The target is a STAS/SEC14 domain-containing protein from Acidobacteriota.

Target sequence: MNKDRPYIIKLENREKYLYALVSGKTLTSEIAKMYWDEIAEMCCTLKKSKIMIEKDFVKSVSPPEMLEMGVYLGKILSGKKIAFLDQYKNESINELGKVIARNKGVIMRIFKNTEDAEKWLIGG

Starting nanobody, numbered sequentially along the chain: QVQLQESGGGLVQAGGSLRLSCAASGSSIKDKVVGWYRQAPGKQREFVAISVFELIFYAGSVKGRFTISRDNAKNTVYLQMNSLEPEDTAVYYCNVWEGVTRYWGQGTQVTVSA

Modelled complex:
């Protein structure tokens, strides 16, 4: 595990899902791949199939980069259930990532608050 | 394997319009990511437009002037280019994703004269 990350990640092993808060200054496709890899590895270690992630980067990646990330999520997290929250107004670009990841077998929804996200993650 | 063939490029005066077409064969473009990219001399290939399902994205430099569309029955992707500027001069490529593989056309030259 690389400890000189260009981002901050906080992972919490909650009873029914893995919680992740990822934050930093500038999001790049390399940074996104790194923290999704960390999340996927922890899901495997803790035997979790459900993830809540909060993203705290002011700007997201470009549309072509988000396309590639959605495909990549399908490779590493197919079949997982993911509740996604963004601290900023990145609705359009996050929707692109969601649509591609869903097409690749990730069960993903975007939420405005953690209470609704948790209800969906646990209720289903 | 998807095969892509672009057409509709050419020489046009600034302020004019062109419509590029990209005919796909070998597989349907329905429900697939399609897009247009361009490469000017001496520059890196850059994103112009992407379409997937109901979502469409444009590069900031072309937003409001260019429109991507598709006709699934004809298995064809289009790029309507209006209010062309000399800075739009480039080879334009269409692109389709099949699974994890990106397929590209051969490109069509667009030249915008002042």
């Amino acid at each position: 595990m690389n400890k000189d990350r260009p981002y901050i990640i906080k992972l919490e092993n909650r009873e029914k899902y893995l919680y992740a808060l990822v934050s930093g200054k500038t999001l790049t496709s390399e940074i996104a791949k790194m923290y999704w890899d960390e999340i996927a590895e922890m899901c495997c270690t803790l035997k979790k199939s459900k993830i809540m992630i909060e993203k705290d980067f002011v700007k997201s990646v470009s549309p072509p980069e988000m396309l590639e990330m959605g495909v990549y999520l399908g490779k590493i997290l197919s079949g997982k259930k993911i509740a996604f929250l963004d601290q900023y107004k990145n609705e359009s670009i996050n929707e692109l990532g969601k649509v591609i990841a869903r097409n690749k077998g990730v069960i993903m929804r975007i939420f405005k608050n953690t209470e609704d996200a948790e209800k969906w993650l646990i209720g289903g | 394997q998807v095969q892509l063939q672009e057409s509709g490029g050419g020489l046009v005066q600034a302020g004019g319009s062109l419509r590029l077409s990209c005919a796909a064969s070998g597989s349907s473009i329905k429900d697939k990511v399609v897009g247009w990219y361009r490469q000017a001399p001496g520059k890196q290939r850059e994103f112009v437009a992407i379409s997937v399902f109901e979502l469409i994205f444009y590069a900031g430099s072309v937003k409001g002037r260019f429109t991507i569309s598709r006709d699934n029955a004809k298995n064809t992707v289009y790029l309507q280019m209006n209010s062309l500027e000399p800075e739009d001069t480039a080879v334009y490529y269409c692109n389709v994703w099949e699974g994890v593989t990106r397929y590209w056309g051969q490109g069509t030259q667009v030249t915008v004269s002042a």

Nothing here comes from a binding experiment: structures and outcomes alike are predictions.

The first trial makes L55->V/R102->G, and the modelled interaction gets much weaker. In the starting design, L55 in CDR2 lies against the target's E95, L96 and V99, while R102 in CDR3 forms a salt bridge with target E68. The variant cannot be placed reliably, and the effects of the shorter side chain and the missing charge cannot be separated. The starting design remains the baseline.

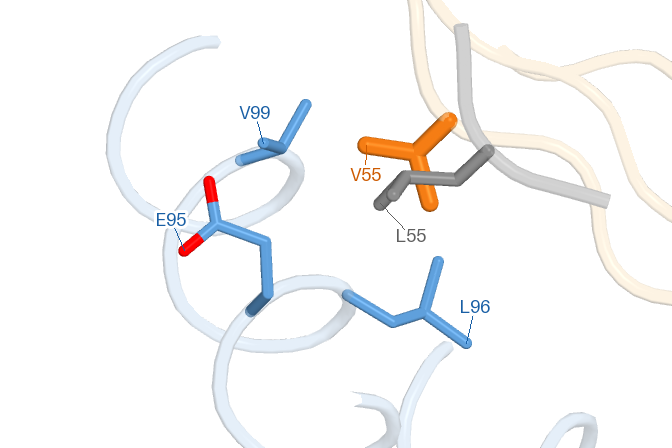
L55->V beside target E95, L96 and V99, with the old side chain in gray, the new one in orange and target residues in blue. Dashes in these pictures mark polar contacts in a single prediction; the text follows the consensus of the predictions, so the two can differ.

With F57->I in CDR2, the nanobody is less likely to bind, by the model. The phenyl ring spans target P63, S92, I93 and L96, whereas isoleucine keeps only P63 and L96. New contacts elsewhere, including binder V52 with target I100, do not make up the difference. The ring's reach probably matters, and F57 stays.

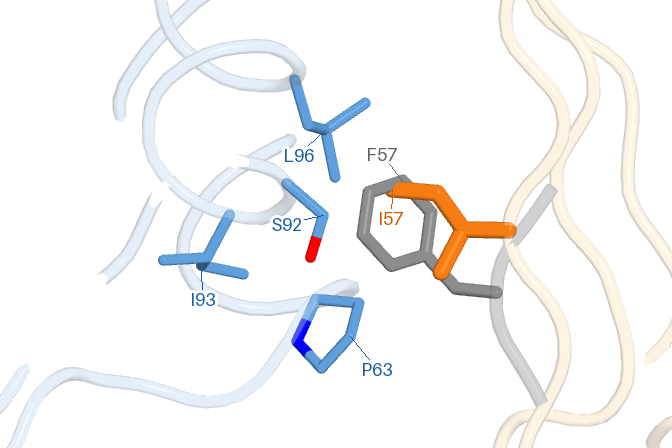
F57->I with target P63, S92, I93 and L96.

Next comes F53->G/L55->K, both in CDR2, and the modelled interaction gets stronger. Glycine gives up the contact F53 makes with target V99, and lysine trades leucine's contacts for a glancing approach to target S92. Meanwhile binder V52 takes over at target V99, and in CDR3, W97 reaches target I100 and V100 meets target K104. Removing hydrophobic bulk may let the loops settle better, though neither edit can take the credit alone. This pair becomes the baseline.

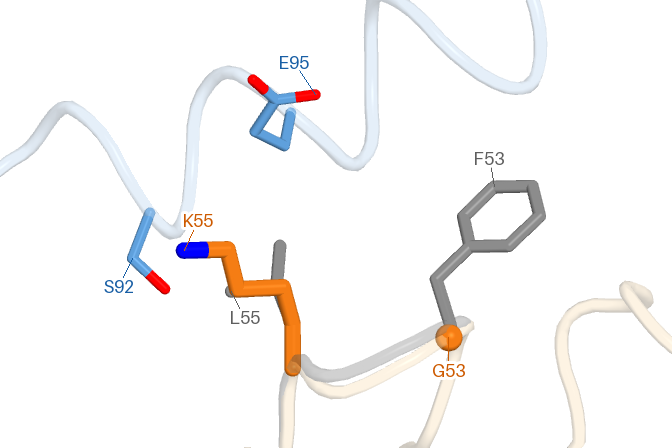
F53->G/L55->K near target S92 and E95, with the old binder superposed on the new pose.

F57->Y/G99->E makes binding much less likely, by the model. Tyrosine keeps target P63 and L96 and hydrogen-bonds to S92, but loses I93. In CDR3, where G99 only grazes target I100 and N103, glutamate rests against N103 and adds a backbone hydrogen bond. These contacts do not readily explain so large a loss. Burying polar groups or giving up glycine's flexibility may cost more than the new bonds return, and both edits are dropped.

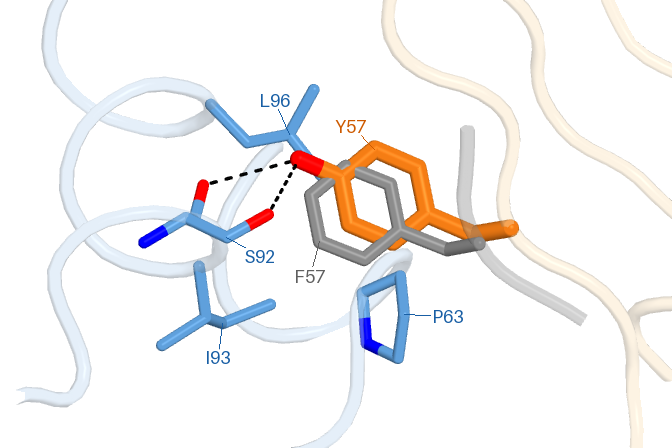
F57->Y among target P63, S92, I93 and L96.

The trial of I50->P/V100->K gives a far weaker modelled interaction. In the baseline, I50 in CDR2 covers the target's nonpolar P63, P64 and L67, and binder V100 sits against target K104. Proline could distort the strand leading into the loop, and lysine could bring like charges together. With no dependable pose for the variant, both remain guesses, and the baseline stands.

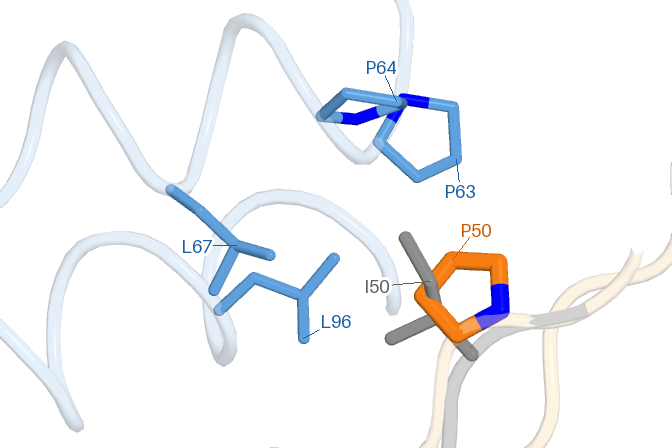
I50->P with target P63, P64, L67 and L96, the variant overlaid on the earlier design's pose.

After V33->A/I50->T, the design is much less likely to bind, by the model. V33 in CDR1 leans on target L67, but alanine only skims L67 and I100. Threonine likewise replaces the close fit of I50 with faint contacts to target P63, L67 and L96. Together the edits appear to leave a hydrophobic patch poorly covered, and neither is kept.

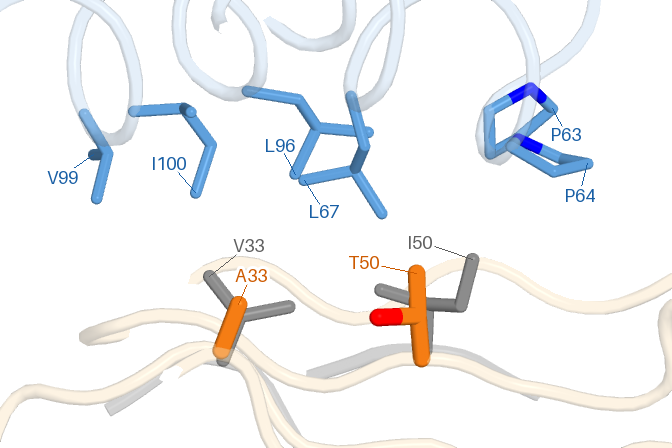
V33->A/I50->T facing target P63, P64, L67, L96, V99 and I100.

V33->I on its own weakens the modelled interaction sharply. Isoleucine retains target L67 and extends to V99 and I100, so lost contacts are not the explanation. The extra carbon may crowd a spot that valine already fills, and valine is retained.

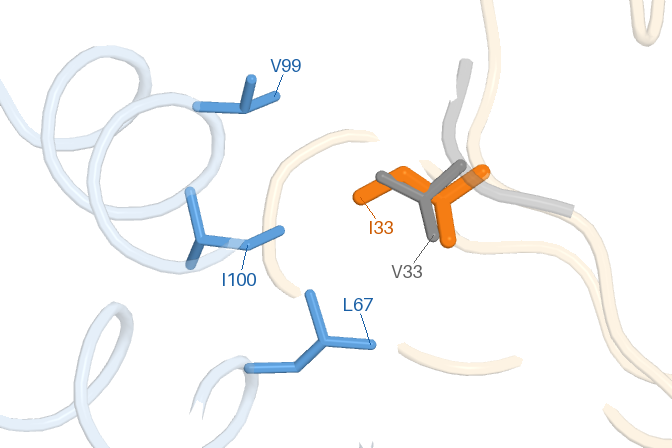
V33->I next to target L67, V99 and I100.

Combining F57->Y/W97->I leaves the nanobody far less likely to bind, by the model. Baseline F57 reaches from target P63 to the helix carrying S92, I93 and L96, while W97 spreads across target L67, V71 and I100. The variant has no trustworthy placement. Isoleucine would offer much less surface than the indole, but the tyrosine hydroxyl may also contribute, and the pair is set aside.

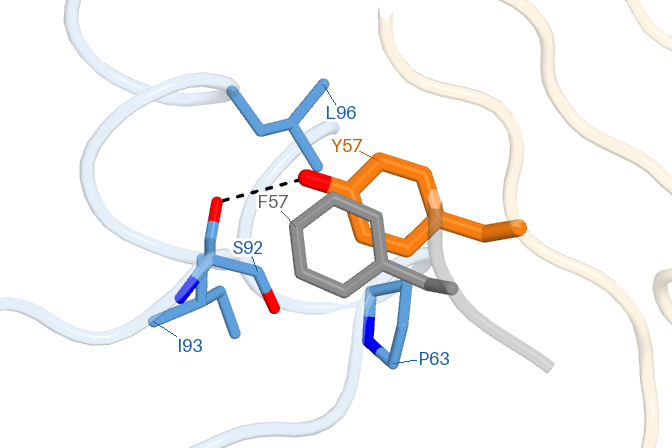
F57->Y shown with target P63, S92, I93 and L96.

When the edit is I50->F, the modelled interaction gets much weaker. Phenylalanine meets the same target P63, P64 and L67 as isoleucine, so the contacts alone give no reason. Taken with the proline and threonine trials, this suggests that the site is sensitive to shape as well as hydrophobicity. I50 remains.

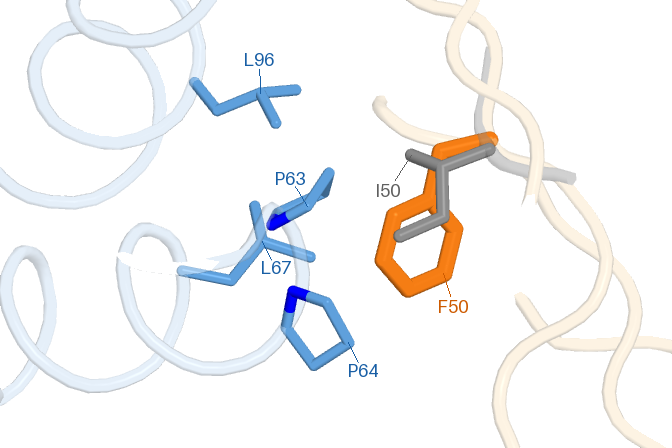
I50->F beside target P63, P64, L67 and L96.

W97->Y lowers the likelihood of binding, by the model. Tyrosine holds on to target L67 and I100 but no longer reaches V71, and the salt bridge from binder R102 to target E68 also goes. The smaller ring seems to do only part of tryptophan's job and is not adopted.

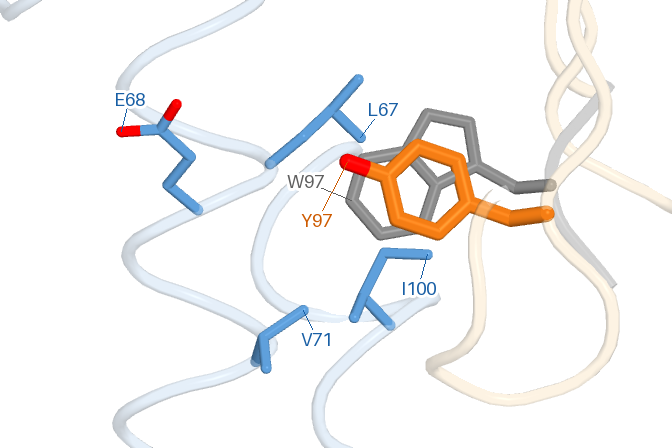
W97->Y with target L67, E68, V71 and I100.

With F57->Q/G99->R, the modelled interaction becomes far weaker. Glutamine keeps target P63 and L96 and hydrogen-bonds to S92, but loses I93, while arginine makes a backbone hydrogen bond with target K104. The binder gains other contacts at target N103 and L96, yet its I50, W97 and V100 lose target P64, I100 and K104, respectively. Exchanging nonpolar packing for polar contacts looks like a poor trade, and the baseline is unchanged.

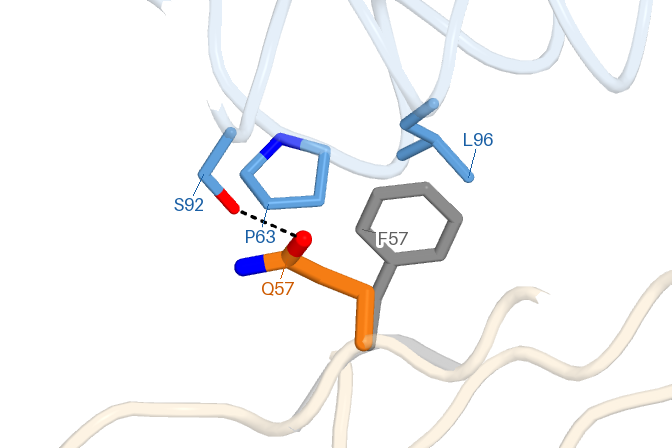
F57->Q near target P63, S92 and L96, with the old binder aligned to the new pose.

W97->M/G99->S, both in CDR3, makes the design much less likely to bind, by the model. Methionine reaches target L67 and V71 but not I100, and serine merely brushes target K104. Binder V33 picks up target I100 and binder K55 meets target E95, without rescuing the design. A flexible chain may be a poor substitute for the flat indole, although the serine could share the blame. Neither edit goes forward.

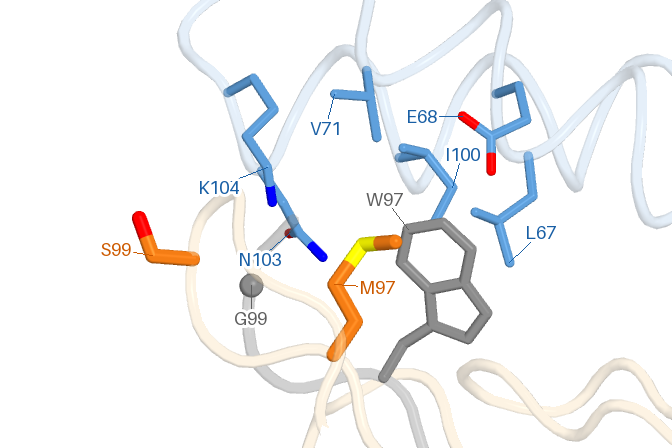
W97->M/G99->S among target L67, E68, V71, I100, N103 and K104.

K55->N leaves the modelled interaction about as strong as before. Asparagine sits more closely against target S92 than lysine does, to no evident benefit. The positive charge therefore seems dispensable here, though the baseline keeps K55.

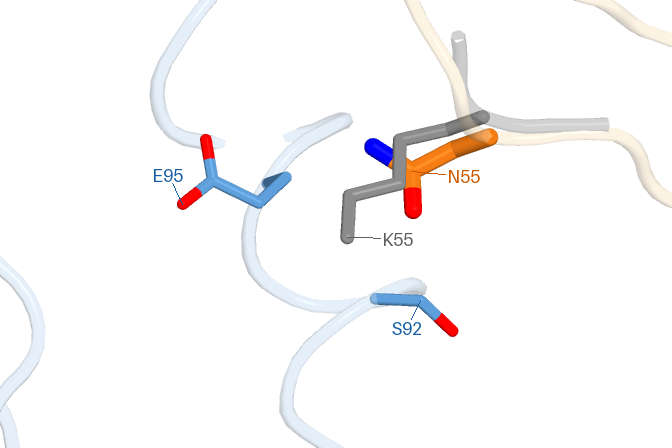
K55->N alongside target S92 and E95.

The F57->I/R102->E variant is about as likely to bind as the baseline, by the model. It adopts a different pose, however. Isoleucine leaves the F57 site for target I100, and glutamate hydrogen-bonds to target S92 in place of arginine's salt bridge with target E68. Repulsion from E68 may encourage the move. The tie does not show that these edits suit the original arrangement, and they are not carried forward.

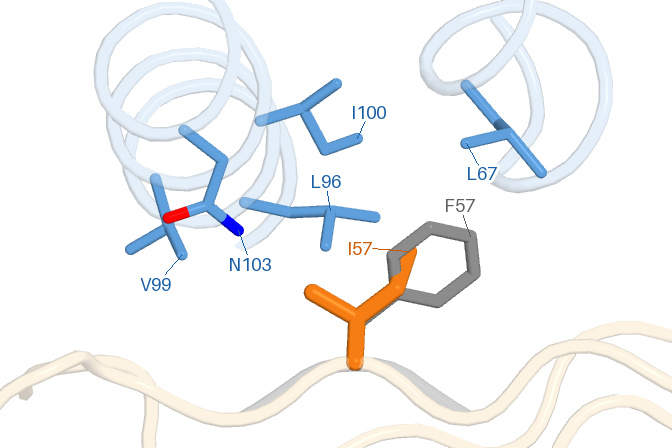
F57->I with target L67, L96, V99, I100 and N103, the old binder superposed on the new pose.

F57->L alone produces a much weaker modelled interaction. The variant has no reliable pose, so there is no telling which of the ring's contacts with target P63, S92, I93 and L96 survive. As with the single isoleucine edit, an aliphatic side chain seems unable to replace the ring at this site. F57 is kept.

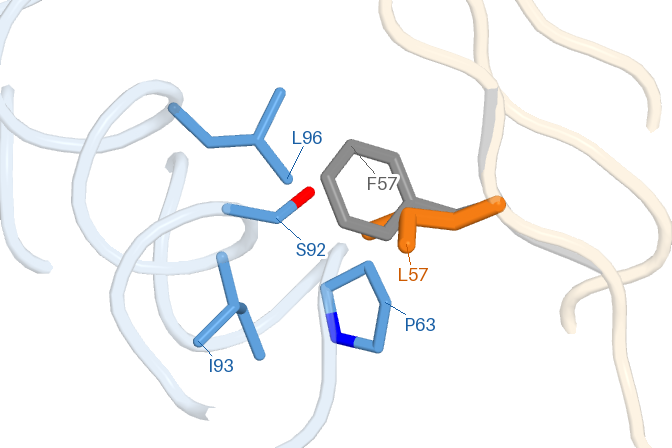
F57->L beside target P63, S92, I93 and L96, with the variant placed on the earlier design's pose.

With V52->L in CDR2, the modelled interaction gets stronger. Valine contacts only target V99, whereas leucine stretches along the helix to E95 and L96 as well, and binder K55 now settles against target S92 and E95. L52 thus covers the patch that L55 occupies in the starting design, perhaps from a more favorable angle. The edit joins the baseline.

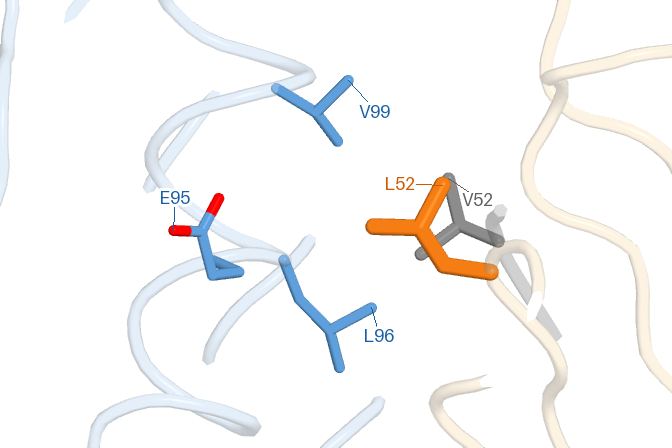
V52->L against target E95, L96 and V99.

K30->S/K55->L makes binding neither more nor less likely to any clear degree, by the model. Position 30 in CDR1 has no lasting contact with the target as either residue, and leucine at 55 meets target S92 and E95 just as lysine does. With L52 in place, position 55 appears tolerant of quite different chemistry. The baseline keeps both lysines.

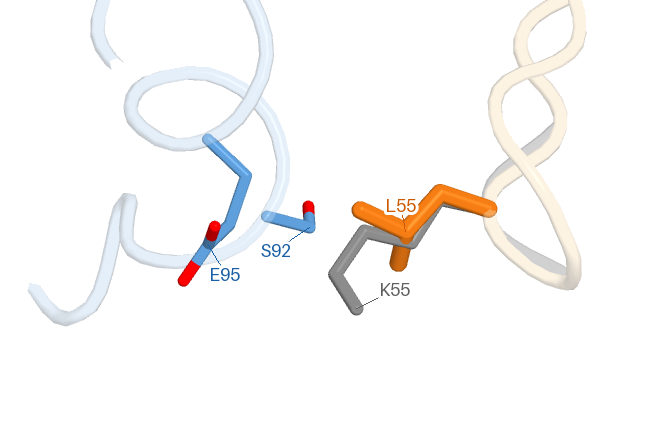
K55->L near target S92 and E95.

R102->G by itself leaves the strength of the modelled interaction essentially unchanged. The salt bridge to target E68 disappears, as does the contact of binder I50 with target L67. In return, binder V33 meets target L96, framework Y37 meets target P64, and binder G99 forms a backbone hydrogen bond with target N103. The salt bridge seems dispensable in this setting. That casts suspicion on L55->V in the first trial, but the CDR2 surroundings differ too much to be sure. R102 stays.

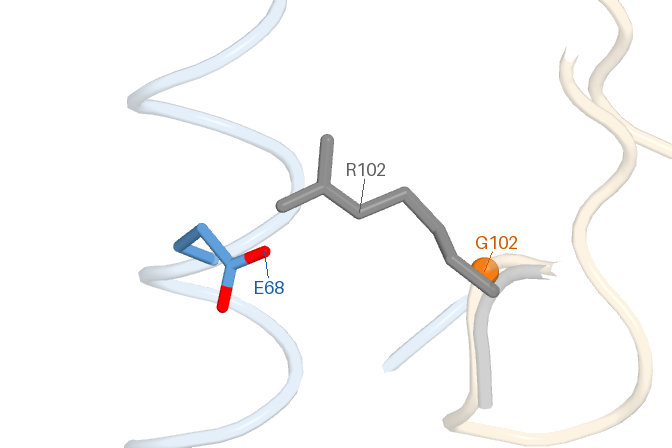
R102->G opposite target E68.

The best design overall carries V52->L/F53->G/L55->K. Its interface is confidently predicted, and its modelled interaction is far stronger than that of the starting nanobody.

Final sequence: QVQLQESGGGLVQAGGSLRLSCAASGSSIKDKVVGWYRQAPGKQREFVAISLGEKIFYAGSVKGRFTISRDNAKNTVYLQMNSLEPEDTAVYYCNVWEGVTRYWGQGTQVTVSA

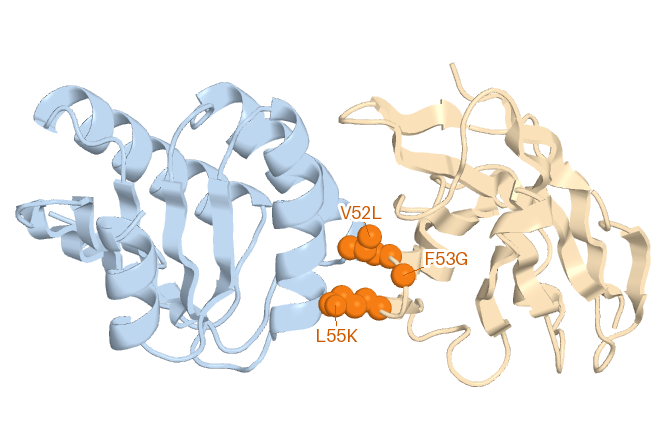
The whole final complex, with the target in pale blue, the binder in pale orange and side chains that differ from the start as orange spheres.

The predictions favor a binder that fits closely over the nonpolar faces of two target helices, one bearing P63, P64, L67 and V71, the other I93, L96, V99 and I100. Aromatic residues of the binder bridge them, with phenylalanine preferred at 57 and tryptophan at 97. Around these, the model favors aliphatic side chains of the right size: valine at 33, isoleucine at 50 and leucine at 52, the last tested with glycine at 53. Framework F47 also covers the target's prolines, though no trial varies it.

Binder positions 30 and 55 look more permissive once CDR2 is remodelled, and the final design can lose the R102 salt bridge at little predicted cost. What the predictions disfavor is replacing either bridging aromatic, adding bulk at 33 or 50, shrinking those positions together, or giving up well-fitted hydrophobic contact for extra hydrogen bonds.